Side-chain replacements in an antibody Fv against an OTU domain-containing protein

The starting design is an antibody Fv modelled across a stretch of strands and adjoining loops on an OTU domain-containing protein from Acidobacteriota. All structures and effects described here come from computation and remain unverified by experiment.

Target: MRSFDHDPIAVGKPNWLPLEMLLAPSECEDYMYMGRAGDIELYKHRWTRRYLNISSDGRCFYRLANGTYIEISRDEAIRHVSS

Starting design: VH: EVQLQESGPSLVKPSQTLSLTCSVTGDSITLDDLSWIRKFPGNKLEYMGYITIYGITFYHPSLKSRISITRDTSKNQYYLQLNSVTTEDTATYYCASDDFAVWGAGTTVTVSS VL: DIVLTQSPATLSVTPGDSVSLSCRASQSAGSYLHWYQQKSHESPRLLIKYASKLQSGIPSRFSGSGSGTDFTLSINSVETEDFGMYFCQQDYNNYYTFGGGTKLEIK

In silico complex, binder last:
Amino acid sequence: MRSFDHDPIAVGKPNWLPLEMLLAPSECEDYMYMGRAGDIELYKHRWTRRYLNISSDGRCFYRLANGTYIEISRDEAIRHVSS
Amino acid sequence: EVQLQESGPSLVKPSQTLSLTCSVTGDSITLDDLSWIRKFPGNKLEYMGYITIYGITFYHPSLKSRISITRDTSKNQYYLQLNSVTTEDTATYYCASDDFAVWGAGTTVTVSS
Amino acid sequence: DIVLTQSPATLSVTPGDSVSLSCRASQSAGSYLHWYQQKSHESPRLLIKYASKLQSGIPSRFSGSGSGTDFTLSINSVETEDFGMYFCQQDYNNYYTFGGGTKLEIK
């Protein structure tokens, strides 16, 4: 479990690698890069408007209402962003 | 369902800072990305910018030097500040949900000496 | 940033006419182009999402088409309640923009 309550992230250079390692190229086109919280890259799905959050080492995270991140499986993350 | 409501002054003098609040109410409030849009007297819309659920902001390039969008998650409120206003900033200001399905009623701000 | 250019700026019609409103993007917006109606003293109303997806509660006389850089909103047999402003908007990238609008007015 991680918390980034006071770590709003603006980055000058998007890092697409975690997403590209998780998804096929055509699926990656459905996401916008929104920034980073710590080492977690933030990708917003263009259709569902939900976030897929992936750390530099490929772990997936769900953001709770209180601003903390909990690790979830790849399948759980995909279900969240697709729902 | 959520509802959005803008509030703030209706008259601001040139060179001052315009400050507006967007309040979120309703059932099952989940904070989402929140947008600010304005409509000029000639009926043109301008997308001013938005703030993400992570607090990251994206601003229209023409406003980037003057605009600030913030939020207070404990109050379910979002804020717009526009510095150094001129009469060209006279408009109706709206907040809107990320999917643009929900809009506030708008608040008209006149910039006049 | 993606600049959206709407034409014509004003379209004067008689109820019953069918019309097409154009939105042209300065670079590809894919299918991430949306259409809104705004009547005087009202908030914008979402009509069409993703270029062609008619929204719930919107009359079937409205339709949208296009992709990439050229998009069209069509109104088949304009009714008196349709007069007002029409805007396109893109959210293809994280710097969203609106077009300049088309005013649909009674002839």

Binder residues carry HC or LC for the heavy or light chain, and unprefixed residues belong to the target. Numbering is sequential along each chain. HC D33, HC D98 and LC D91 form salt bridges with the basic pair K44 and R49. HC Y54 lies against L42, Y51, R63 and Y69, while HC Y50 and HC F58 cover M34. Light-chain tyrosines meet R46 and W47. Each candidate is made from, and compared with, the best design so far, called the template.

(1) LC N93->T/N94->H is expected to leave affinity for the target intact. LC H94 keeps the hydrogen bond to the Y33 backbone and adds packing on M32 and M34, while LC T93 only grazes M32, as the asparagine did. The added contact brings no clear benefit, and the template stands.

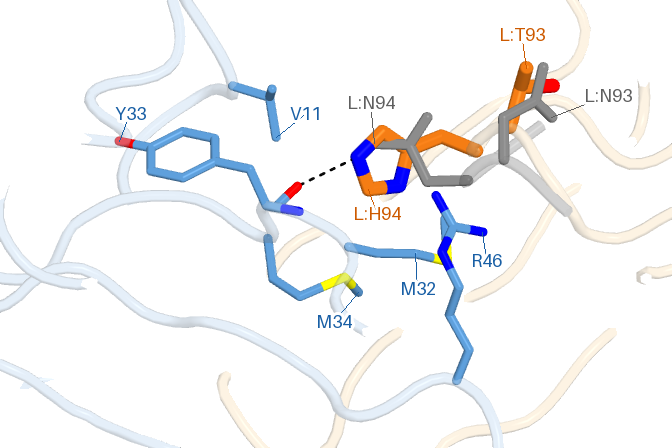
LC N93->T/N94->H near M32, Y33 and M34, with old side chains gray, new ones orange and target residues blue. The close-ups each come from a single predicted structure, whose polar contacts are dashed; some don't hold up in repeat predictions, and the text doesn't count them.

(2) Introducing HC Y54->M/LC Y96->L is predicted to lower affinity sharply. No reliable pose emerges. In the template, HC Y54 hydrogen-bonds to N53 and LC Y96 to R49, and both rings pack against the target. Methionine and leucine offer neither ring nor hydroxyl, so either loss could be responsible.

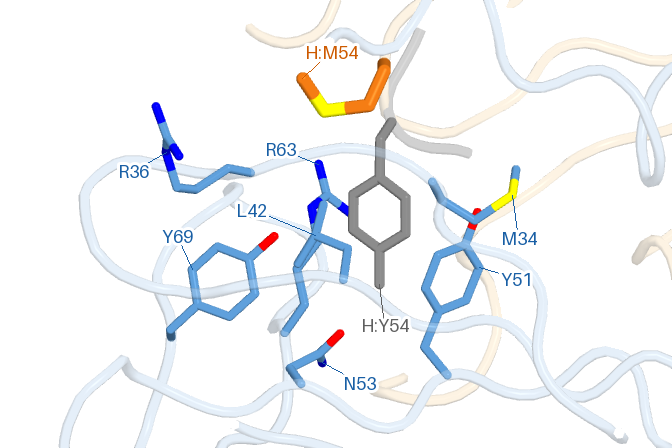
HC Y54->M among L42, Y51, N53, R63 and Y69.

(3) HC I53->Q/LC G30->R/Y32->F: likely a better binder than the template, which it succeeds. Where glycine made no lasting contact, LC R30 forms a salt bridge with D30 and a hydrogen bond to the E29 backbone, despite lying near the positive R46. LC F32 still packs on R46 and W47 but loses the hydrogen bond to W47, and HC Q53 preserves the isoleucine's contacts. The new charge pair is a plausible, though not isolated, source of the gain.

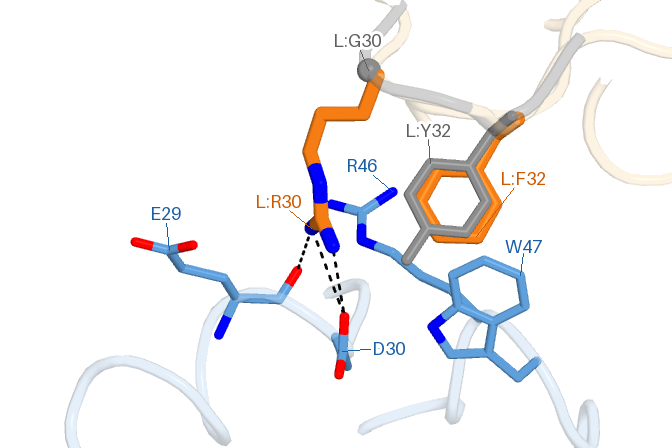
LC G30->R/Y32->F beside E29, D30, R46 and W47.

(4) HC D98->K/LC R30->I/N93->F is expected to lower affinity. HC K98 puts a positive charge where aspartate bridged K44 and R49, and the pose shifts, with other heavy-chain aspartates taking up those partners. LC I30 gives up the links to E29 and D30, while LC F93 remains peripheral. Poorer charge matching probably explains the decline.

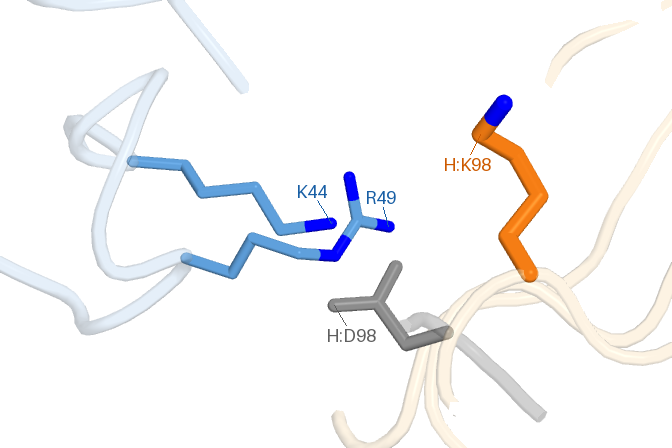
HC D98->K near K44 and R49.

(5) Introducing HC D33->Q/Y54->F greatly lowers predicted affinity. The complex cannot be placed with confidence. Glutamine lacks the charge that paired HC D33 with K44, and phenylalanine lacks the hydroxyl that bonded to N53; their separate costs are unknown.

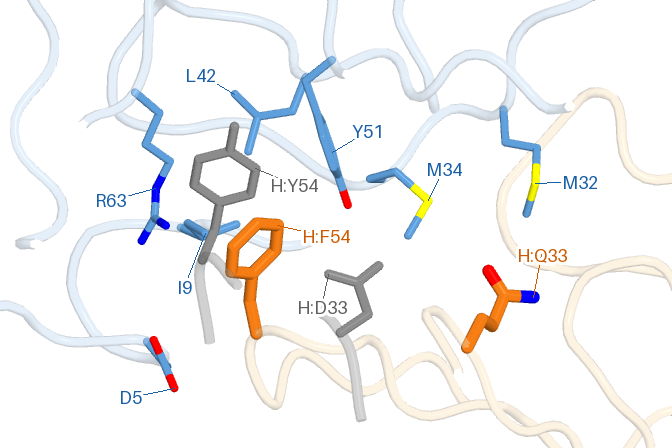
HC D33->Q/Y54->F with M34, L42, Y51 and R63.

(6) HC Y54->I/LC N94->W: likely a poorer binder than the template. HC I54 touches A37 and L42 but no longer packs on Y51, R63 or Y69, or bonds to N53. LC W94 trades the Y33 backbone bond for packing along F4 to D7. That new surface apparently does not make up for the losses.

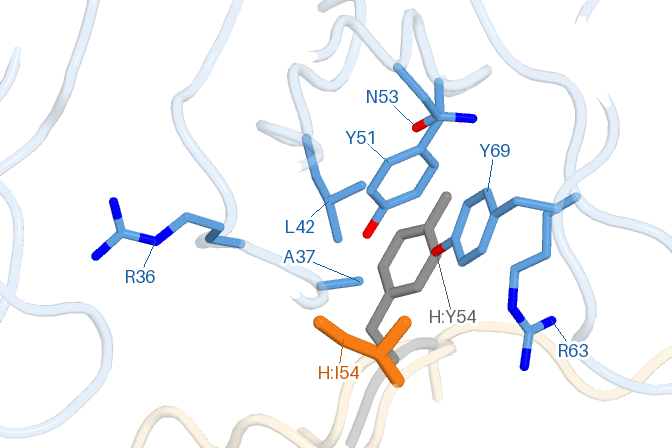
HC Y54->I with A37, L42, Y51, N53 and Y69.

(7) HC F100->L/LC N93->D is expected to raise affinity, and this candidate becomes the template. HC 100 has no persistent target contact as either residue, and LC D93, like the asparagine, only brushes M32 and R46. LC Y96 gains packing on M32 and HC D98 loses a backbone bond to R49, but the contacts offer no clear explanation.

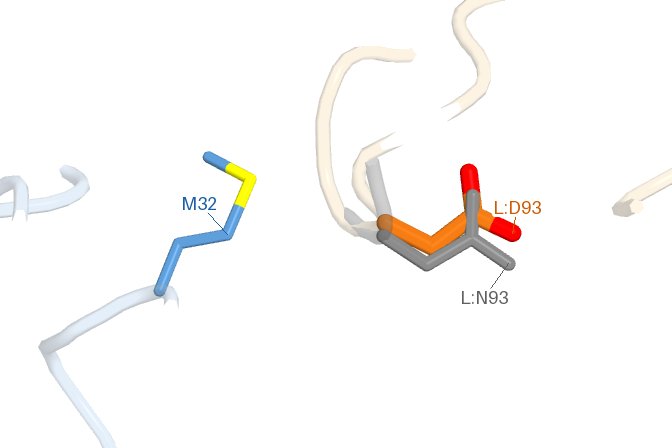
LC N93->D beside M32.

(8) Introducing LC F32->R/D91->S/Y92->S is predicted to weaken binding severely. The Fv adopts a different pose, with all three new residues near W16. Aromatic packing on R46 and W47 is removed together with a salt bridge to R49, which suggests that these contacts collectively hold the light chain in place.

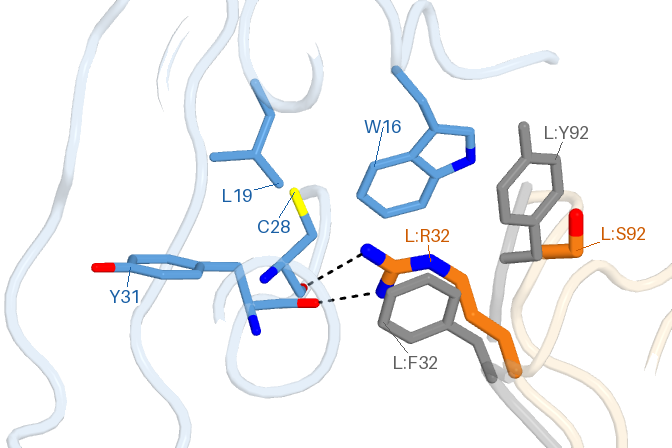
LC F32->R/Y92->S near W16, C28 and Y31, with the old binder laid onto the new pose.

(9) HC D33->Y/Y50->M: likely a far poorer binder than the template. The model finds no dependable arrangement. Tyrosine is bulkier than HC D33 and cannot replace its salt bridge to K44, while methionine removes the ring that rested on M34. As in candidate 5, loss of this aspartate accompanies loss of the pose, though never as the sole replacement.

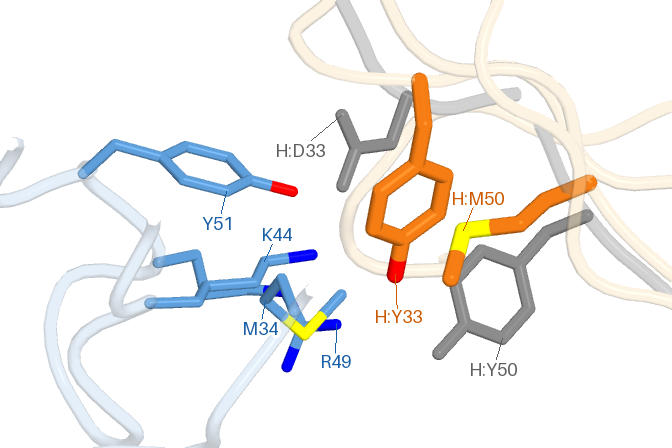
HC D33->Y/Y50->M near M34, K44 and Y51, with the variant laid onto the earlier design's pose.

(10) HC Y50->R/LC F32->Y is expected to reduce affinity. The restored hydroxyl of LC Y32 bonds to D30 and W47, but HC R50 scarcely reaches M32 and M34, and neighbouring packing on Y51 and G35 disappears. A charged side chain may be a poor cover for the nonpolar methionine surface.

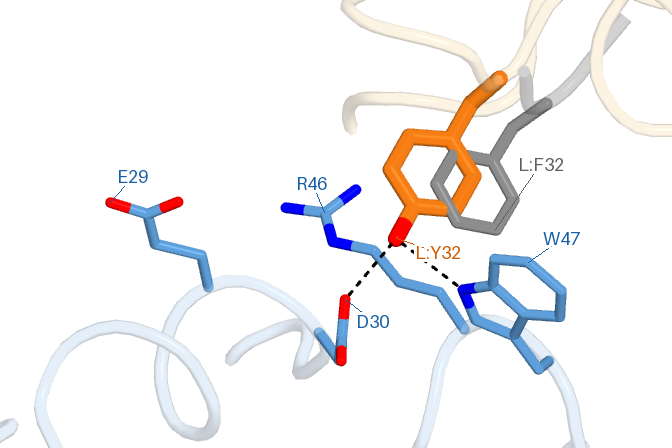
LC F32->Y with D30, R46 and W47.

(11) Introducing HC Q53->T/LC D91->V keeps predicted affinity about the same, so the template is unchanged. HC T53 retains only faint contact with Y51 and R63, and LC V91 cannot form the salt bridge to R49. HC D33 now pairs with R49, at the expense of its contacts with Y51, which may explain why the loss is tolerated.

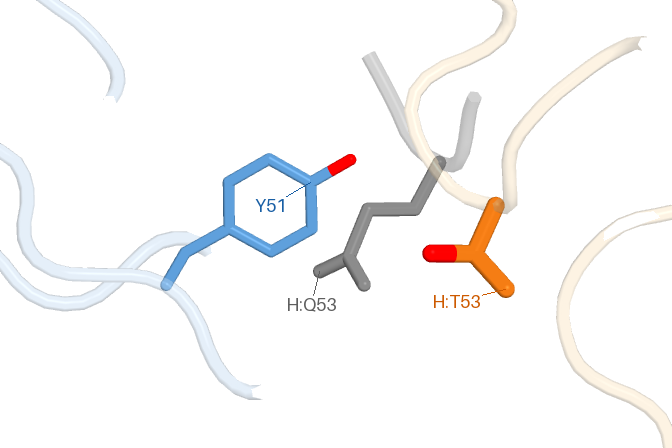
HC Q53->T beside Y51.

(12) HC F58->I/LC Y92->S: likely a much poorer binder than the template. HC I58 still meets V11 but loses M34. LC S92 keeps the backbone hydrogen bond to R46 without the ring's packing. Since that bond survives, the large drop points to the aromatic surface at one or both positions.

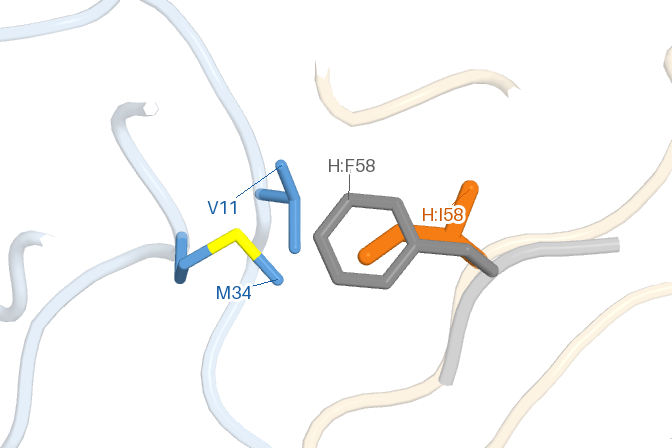
HC F58->I with V11 and M34.

(13) HC L34->W/D99->L is expected to increase affinity, and the template now takes both replacements. HC L99 packs on R49, which the aspartate hardly reached; an arginine offers a hydrocarbon stem as well as a charge. HC W34, like the leucine, makes no stable target contact and could act by shaping the loops. Elsewhere, HC T30 gains a backbone bond to R63, LC S31 packs on W47 and LC Y50 bonds to R49. Neither replacement can be credited alone.

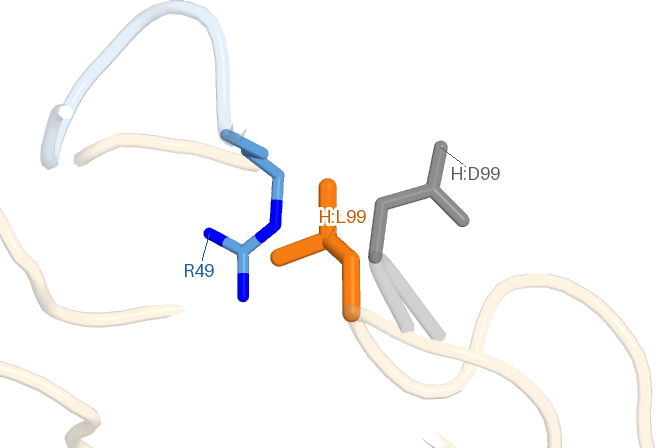
HC D99->L beside R49.

(14) Introducing HC Y50->N/Y54->W/LC S31->R lowers predicted affinity. HC N50 loses the packing on M34. HC W54 preserves the tyrosine's packing but hydrogen-bonds to Y69 instead of N53, and LC R31 meets W47 as serine did. Either the uncovered methionine or the exchanged hydrogen bond could account for the result.

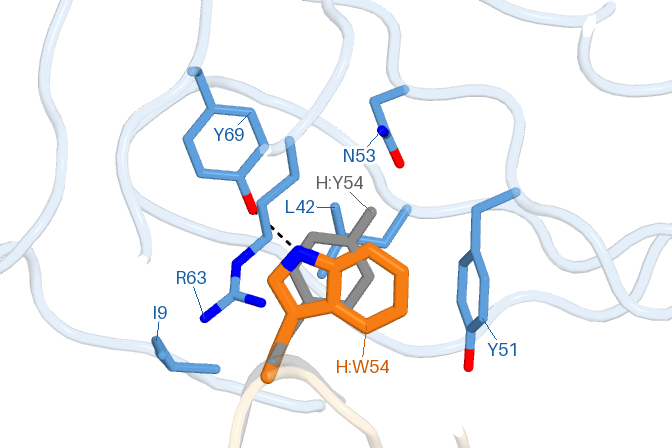
HC Y54->W among L42, Y51, N53, R63 and Y69.

(15) HC Y54->F/LC Y50->A/D93->P: likely a far weaker binder than the template. HC F54 packs as before but cannot bond to N53. LC A50 still touches W47, yet loses hydrogen bonds to its backbone and to R49. LC P93 gains a backbone bond to R46, while LC R30 loses its bridge to D30. The missing polar contacts are a reasonable joint explanation.

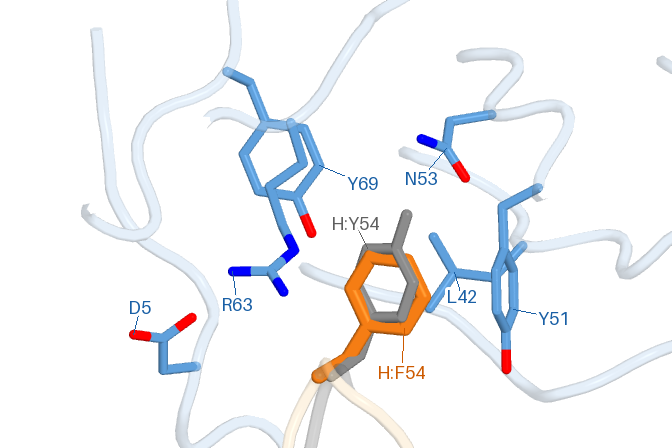
HC Y54->F with L42, Y51, N53, R63 and Y69.

(16) HC L99->A/LC Y96->N is expected to lower affinity. HC A99 still packs on R49 with a smaller side chain, whereas LC N96 no longer reaches M32. LC S31 also leaves W47, and LC Y50 loses its bond to R49. Shrinking both residues seems to loosen the surrounding interface.

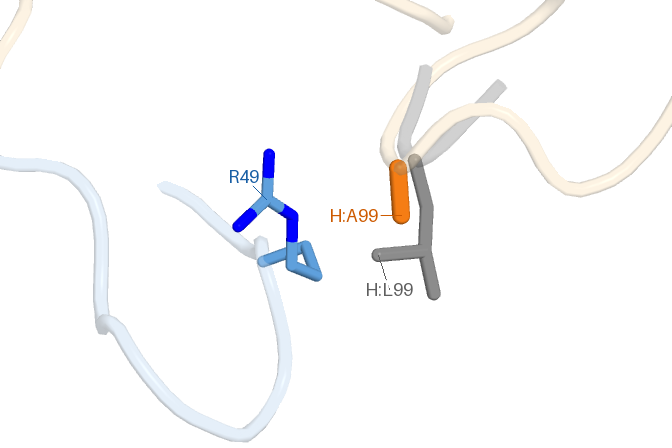
HC L99->A beside R49.

(17) Introducing HC T52->D/LC S31->D is predicted to reduce affinity greatly. HC D52 gains a salt bridge to K44 and a hydrogen bond to Y51, where threonine made little contact. However, the pose shifts, HC D33 loses its hold on Y51, and LC D31 largely withdraws from W47. The added aspartate at HC 52 may compete with HC D33 for the same partners.

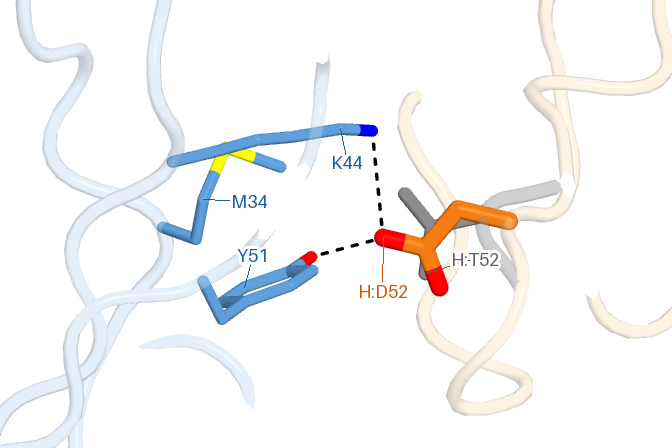
HC T52->D near M34, K44 and Y51, with the old binder laid onto the new pose.

The best design overall is candidate 13, which carries HC L34->W/I53->Q/D99->L/F100->L and LC G30->R/Y32->F/N93->D. It is predicted to bind far better than the starting design, with a confidently modelled interface.

Final design: VH: EVQLQESGPSLVKPSQTLSLTCSVTGDSITLDDWSWIRKFPGNKLEYMGYITQYGITFYHPSLKSRISITRDTSKNQYYLQLNSVTTEDTATYYCASDLLAVWGAGTTVTVSS VL: DIVLTQSPATLSVTPGDSVSLSCRASQSARSFLHWYQQKSHESPRLLIKYASKLQSGIPSRFSGSGSGTDFTLSINSVETEDFGMYFCQQDYDNYYTFGGGTKLEIK

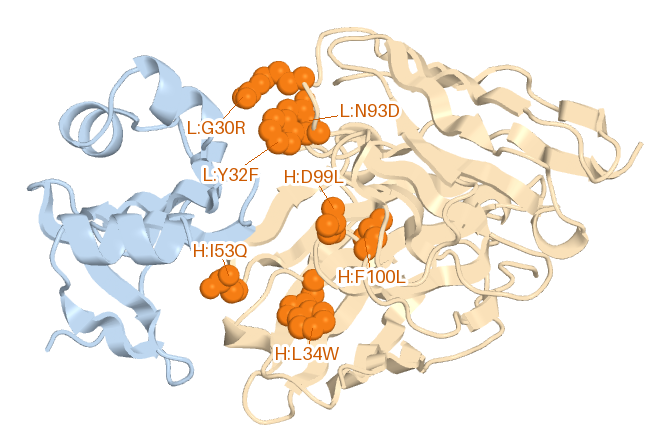
The whole final complex, with the target pale blue, the binder pale orange and side chains that differ from the start as orange spheres.

The predictions favor a binder that meets K44 and R49 with aspartates at HC 33 and HC 98, supported by leucine at HC 99. The aspartate at LC 91 appears more dispensable. At HC 54 they favor tyrosine, which both packs among L42, Y51, R63 and Y69 and bonds to N53. Aromatic rings are preferred at HC 50 and HC 58 over M34, at LC 96 over M32, and at LC 32, LC 50 and LC 92 around R46 and W47. Arginine at LC 30 complements D30, while HC 53 and LC 93 accept some variety.

The models disfavor trimming these rings, neutralizing HC D33, placing a positive charge at HC 98, and crowding K44 with another acid at HC 52. Because every candidate combines replacements, these preferences remain inferences about individual positions.